Scientist: We have a nanobody and its target, a proteinase inhibitor I42 chagasin domain-containing protein from Methanomicrobiales.

Target: MCLLGAGCTSQPTEEGTPTATPTPAETATPAPAAEYVFNETNNNETVTLPAGSEITISLDENPTTGYEWNVTSSAGLEYVNDTYIAPETGLVGAGGVHVWEYTAAEKGAGEFSAIYKRSWEETTGNETTFSMTFTIE

Starting nanobody: QVQLQESGGGLVQAGGSLRLSCAVSGIDFSLTKMYWYRQAPGKQRELVAIIYLTGTPLYADSAKGRFTISRDNTKNTVYLQMDNLKPEDTAVYYCNARYRLKEYWGQGTQVTVSS

Predicted starting complex, target first:
């Protein structure tokens, strides 16, 4: 069974009150790698999630006009992939959805920051933006 | 150093075809998203096509049905096959690479379509 965990103490439990540490606690390790999905409604949010989590960010985009999200992300977020999902025929609107996938790779702060613009034009300060900050534990 | 070198431009009569190539060095091409843009004299630069890491293409309306973007990861090269060319396709064509969200531009290749 899991008696083999002998000697394997996971991370200490974090409590507000001093506690005898040790042994058996512990610790409900948070569920391993959870999947987290975000979109425009999460703009300017800070989210806490465990290291190893998968992060998916979906934003509306119409790259046929030359406009797309110009993204900067911090080292704590490891880039995995990105793709574009075209709109279905007959739907309202001219654009589809750009999807980025990351792994929350290192404990600490992570940031995803994006400006909607043509990459060859100078930033004016009036662009649509999206930003999320992550506390990776 | 990252380098993008376009080739295959030139003069062609309307109705003709050209194949543009963009050879990429200095980054891992298999993890690089590739774009073709074009800019005609006196006009703003515009998207022609994108090919994502997955190989999925995306085309601007002006390119659909006539142009095909493809990639060969063994040669670190992206291609733009342009068929049924029209005088309005005359432009400098630029390849563009996004690697780990950083952007790189080629110097461009001239395509001229005579009527």
């Amino acid at each position: 069974m899991c008696l083999l965990g002998a000697g394997c103490t996971s991370q200490p439990t974090e409590e507000g009150t001093p506690t005898a540490t040790p042994t058996p606690a512990e610790t409900a390790t948070p569920a391993p790698a959870a999947e987290y999905v975000f979109n425009e409604t999460n703009n300017n949010e800070t989210v806490t999630l465990p290291a190893g989590s998968e992060i998916t960010i979906s934003l509306d985009e119409n790259p046929t006009t030359g406009y797309e999200w110009n993204v900067t992300s911090s080292a704590g977020l490891e880039y995995v992939n990105d793709t574009y999902i075209a709109p279905e025929t007959g739907l309202v609107g001219a654009g589809g959805v750009h999807v980025w996938e990351y792994t929350a790779a290192e404990k600490g702060a992570g940031e995803f920051s994006a400006i909607y613009k043509r990459s060859w034009e100078e930033t004016t300060g009036n662009e649509t933006t999206f930003s999320m900050t992550f506390t990776i534990e | 150093q990252v380098q993008l070198q376009e080739s295959g431009g030139g003069l062609v009569q309307a109705g003709g075809s050209l194949r543009l190539s963009c050879a990429v060095s200095g980054i891992d091409f298999s993890l690089t998203k590739m774009y073709w843009y074009r800019q005609a004299p006196g006009k703003q630069r515009e998207l022609v096509a994108i090919i994502y890491l997955t190989g999925t293409p995306l085309y601007a309306d002006s390119a659909k049905g006539r142009f095909t973007i493809s990639r060969d990861n063994t040669k670190n090269t992206v291609y733009l096959q342009m068929d049924n060319l029209k005088p309005e396709d005359t432009a400098v064509y630029y390849c563009n690479a996004r690697y780990r969200l950083k952007e790189y531009w080629g110097q461009g290749t001239q395509v001229t379509v005579s009527s």

Numbering sequentially along each chain, how does the nanobody sit?

Colleague: Its framework residues Y37, R45 and W105 pack against target W120, and L47 against target T64. CDR2 covers target P63 and Y84. Binder Y35 and R98 engage target E68, binder K33 pairs with target D82, and binder L101 rests on target V71 and Y79. All structures and outcomes here are computed predictions, and real binding may differ.

Scientist: Each step mutates the template, our best nanobody so far. Tell me whether E103H leaves it binding better or worse.

Colleague: Far worse, by prediction. Binder E103, in CDR3, hydrogen-bonds to target S119. With histidine there is no reliable pose, perhaps because this arrangement depends on the glutamate's bond or charge.

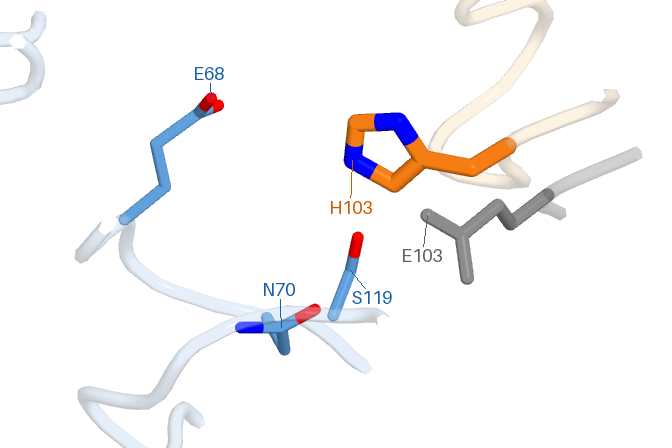
E103H near target E68, N70 and S119, with the old side chain gray, the new one orange and target residues blue. Dashes in these pictures mark polar contacts in a single prediction; the discussion ignores those that don't recur across predictions.

Scientist: Could T32S+E103H give a tighter hold?

Colleague: No, a much looser one is expected. Binder T32, in CDR1, has no steady target contact, and trimming it to serine fails to rescue the histidine variant. The pose stays uncertain.

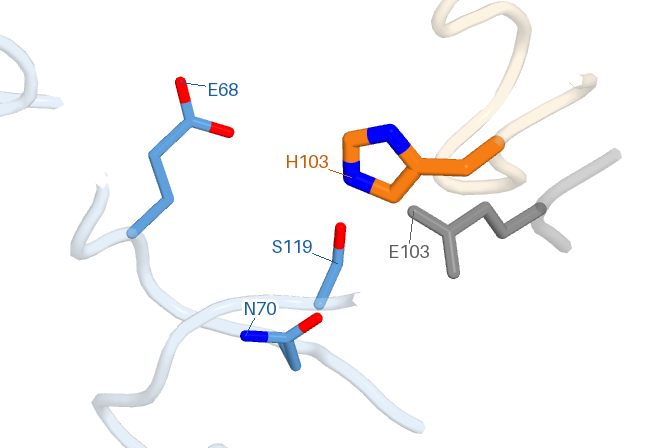
E103H beside target E68, N70 and S119.

Scientist: Does K33E+Y52I weaken or strengthen binding?

Colleague: It greatly weakens predicted binding, leaving no dependable pose. In CDR1, glutamate replaces the lysine salt-bridged to target D82, which could bring like charges together. In CDR2, isoleucine removes the ring lying against target Y84. Either could be responsible.

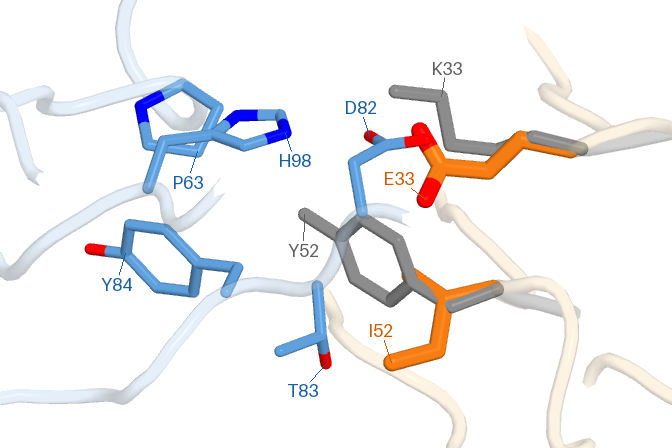
K33E+Y52I laid onto the template's pose, with target P63, D82, T83, Y84 and H98.

Scientist: Is K33M alone better or worse than the template?

Colleague: Far worse in the model, with no settled placement. Methionine keeps much of lysine's length but cannot form the salt bridge to target D82, plausibly leaving greasy bulk beside an unpartnered charge.

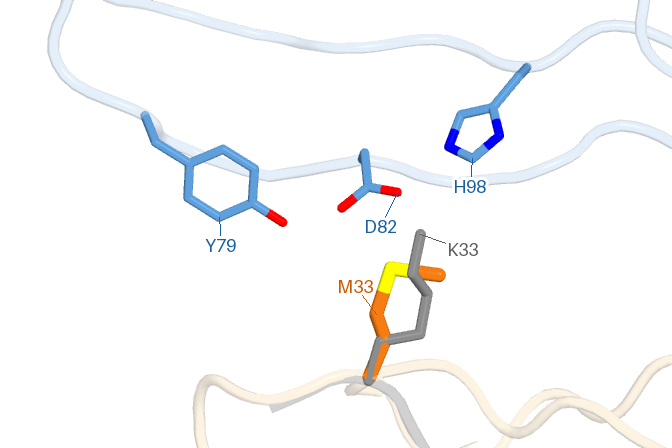
K33M overlaid on the template's pose, near target Y79, D82 and H98.

Scientist: Might K33A+E103H tighten the grip?

Colleague: Yes, the predicted grip is tighter, and this becomes the template. Binder A33 makes no steady contact, but binder R98 now salt-bridges target D82 as well as E68. Binder H103 hydrogen-bonds to target E68 and packs against S119.

Since E103H alone fares badly, K33A makes the difference in that background. Alanine may leave room for R98 to reach the aspartate, as methionine might not, though K33M is only tested with E103.

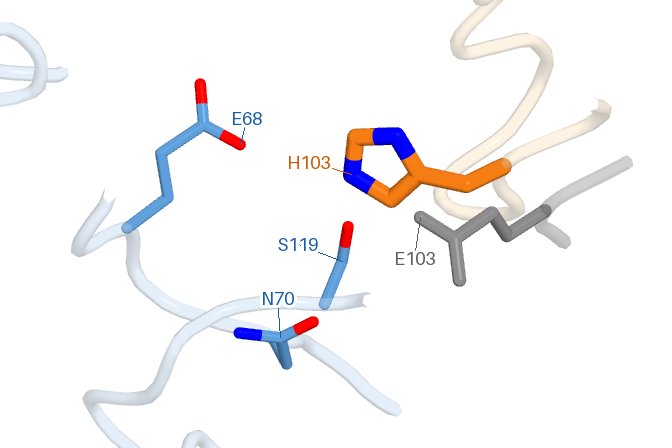
E103H with target E68, N70 and S119.

Scientist: Does L101M+H103Y strengthen or weaken binding?

Colleague: Neither; predicted binding is about level, so the template stays. In CDR3, methionine keeps leucine's contacts with target V71 and Y79 and also reaches target W100. Tyrosine preserves the hydrogen bond to target E68 and the packing on S119, and leans on E68 too. The extra contacts bring no clear gain.

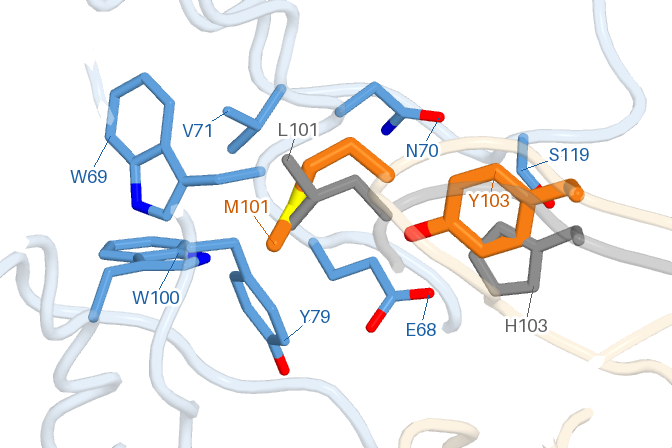
L101M+H103Y among target E68, W69, N70, V71, Y79, W100 and S119.

Scientist: Tell me whether Y52W+R98F comes out better or worse.

Colleague: Much worse, the model says, and the pose becomes unreliable. Phenylalanine cannot replace binder R98's salt bridges to target E68 and D82, while tryptophan may crowd target Y84. Their effects can't be separated.

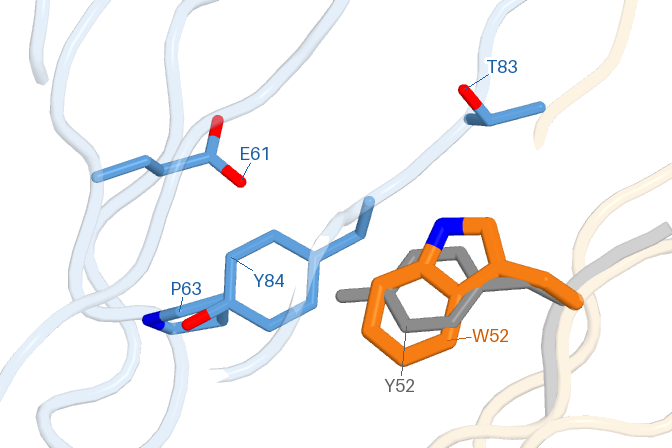
Y52W placed on the template's pose, with target E61, P63, T83 and Y84.

Scientist: Could L58W+L101I hold the target more tightly?

Colleague: No, the computed hold is far looser, without a convincing pose. Binder L58, in CDR2, fits against target P63, T64 and Y84, where tryptophan may be too large. Isoleucine branches closer to the backbone than binder L101, which could upset the fit on target V71 and Y79.

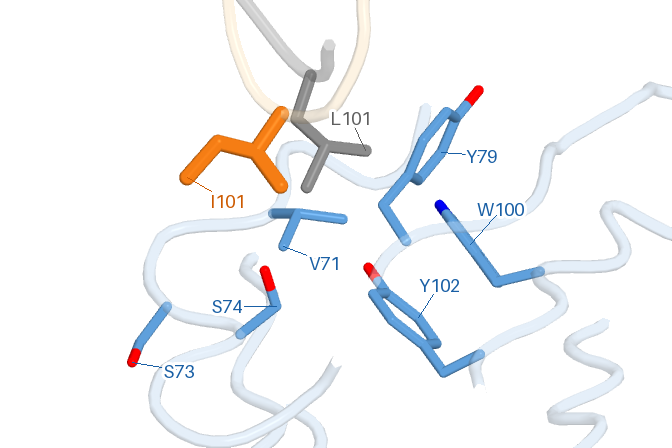
L101I near target V71, S73, S74, Y79, W100 and Y102.

Scientist: Does P57T+R98K weaken binding or strengthen it?

Colleague: It strengthens predicted binding, and both mutations carry forward. Binder position 57, in CDR2, has no steady contact before or after. Binder K98 keeps a positive charge but gives up arginine's two salt bridges, only grazing target E68, W69, D82 and H98. The contacts don't explain the gain, and neither mutation can be credited alone.

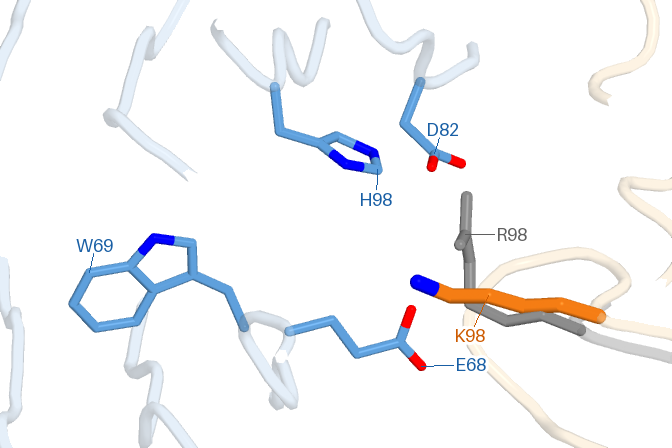
R98K beside target E68, W69, D82 and H98.

Scientist: Is R100F+H103K better or worse for binding?

Colleague: It is predicted to be far worse, with no trustworthy pose. In the template, binder R100 lies against target Y79, and binder H103 against target E68 and S119. Lysine's charge might seem to suit E68, but it lacks histidine's flat ring, while phenylalanine drops arginine's charge and flexibility. Either loss could matter.

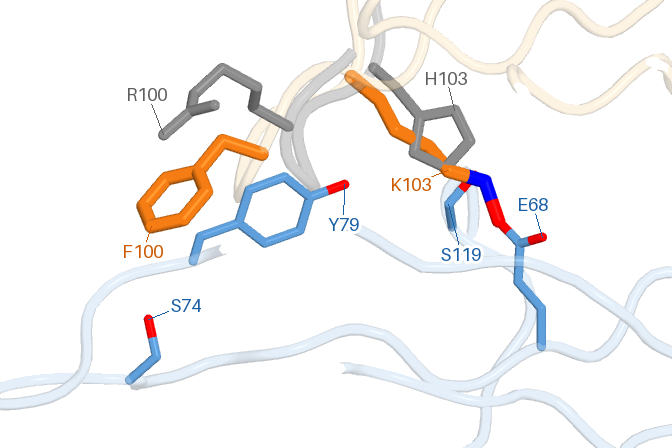
R100F+H103K with target E68, S74, Y79 and S119.

Scientist: Could Y35D+L58F give a firmer hold?

Colleague: No, the modelled hold is much looser and the placement uncertain. Binder Y35, in CDR1, both hydrogen-bonds to and packs against target E68; aspartate is shorter and would likely repel it. Phenylalanine also enlarges the binder side chain facing target P63, T64 and Y84.

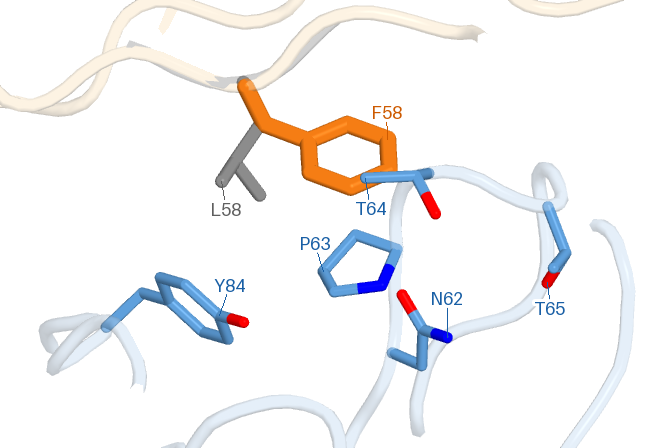
L58F superimposed on the template's pose, near target N62, P63, T64, T65 and Y84.

Scientist: Does L58F+R100Y strengthen or weaken binding?

Colleague: It sharply weakens it in the prediction, again without a clear pose. Rings replace the leucine on target P63, T64 and Y84 and the arginine on target Y79. Every aromatic tried at these two binder positions fares poorly, suggesting a bad fit, but each comes with a second mutation.

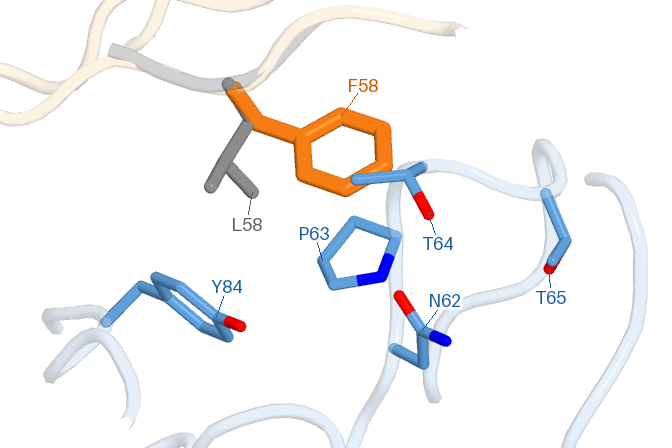
L58F set on the template's pose, with target N62, P63, T64, T65 and Y84.

Scientist: Tell me whether H103E, restoring the original residue, is better or worse.

Colleague: Far worse, as computed, and no pose is well supported. It removes the ring that hydrogen-bonds to target E68 and packs on S119, putting a negative charge near E68. The starting design accommodates glutamate here, so the preference seems to depend on surrounding binder residues, perhaps those at 33 and 98.

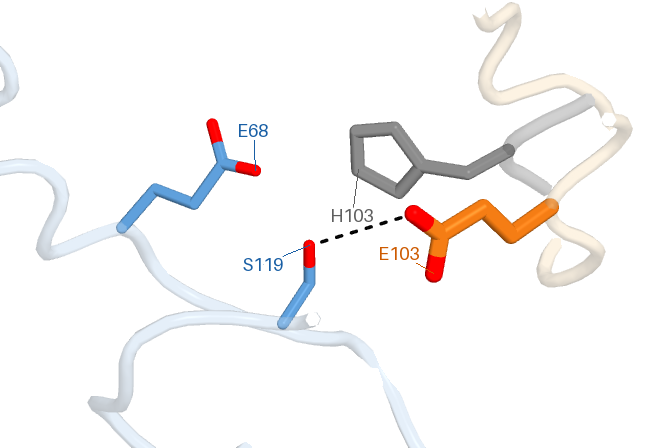
H103E next to target E68 and S119.

Scientist: Might Y35K+Y59N tighten the hold?

Colleague: No, a far looser hold is predicted, with the pose unresolved. Binder Y59, in CDR2, only brushes target T64, so suspicion falls on losing binder Y35. Both an acid and a base there accompany large losses, hinting that target E68 favors tyrosine's ring and hydroxyl, though neither is tested alone.

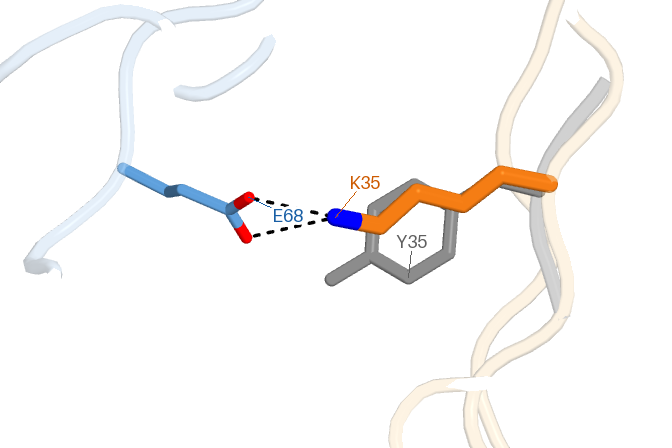
Y35K beside target E68.

Scientist: Does L53P weaken or strengthen binding?

Colleague: It strengthens it, by prediction, and joins the template. Binder L53, in CDR2, scarcely meets target D82, and proline has no steady contact. Contacts don't account for the gain; proline may stiffen the loop in a useful shape.

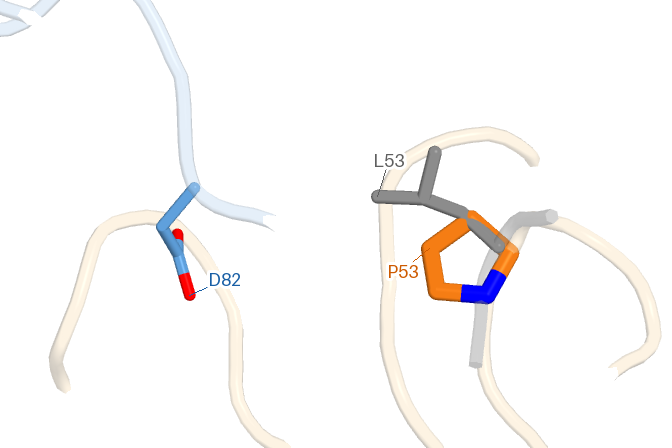
L53P near target D82.

Scientist: Which design is best overall?

Colleague: The one carrying K33A+L53P+P57T+R98K+E103H. It is predicted to bind far better than the start, with a confidently modelled interface.

Final nanobody: QVQLQESGGGLVQAGGSLRLSCAVSGIDFSLTAMYWYRQAPGKQRELVAIIYPTGTTLYADSAKGRFTISRDNTKNTVYLQMDNLKPEDTAVYYCNAKYRLKHYWGQGTQVTVSS

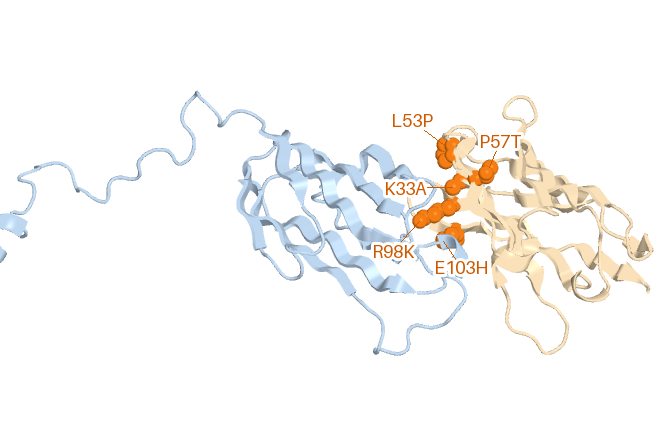
The final complex, with the target pale blue, the binder pale orange and side chains differing from the start as orange spheres.

Scientist: What does this target want from a binder?

Colleague: The predictions favor packing around a few hydrogen bonds. Target E68 takes those bonds from two polar rings, binder Y35 and H103; tyrosine at 103 does comparably alongside M101. Binder Y52 covers target Y84, and L58 fits target P63, T64 and Y84. Binder R100 lies on target Y79, with leucine or possibly methionine at 101 covering target V71 and Y79. Framework Y37, R45 and W105 surround target W120, and L47 meets target T64, though none of these four is varied.

They also favor a small binder residue at 33 together with H103, proline at 53, and T57 paired with K98; a salt bridge to target D82 appears dispensable. They disfavor glutamate at 103 in this setting and methionine at 33 in the starting one. On the weaker evidence of paired mutations, avoid charges at 35, lysine at 103, isoleucine at 101, replacing Y52, and aromatics at 58, 98 or 100.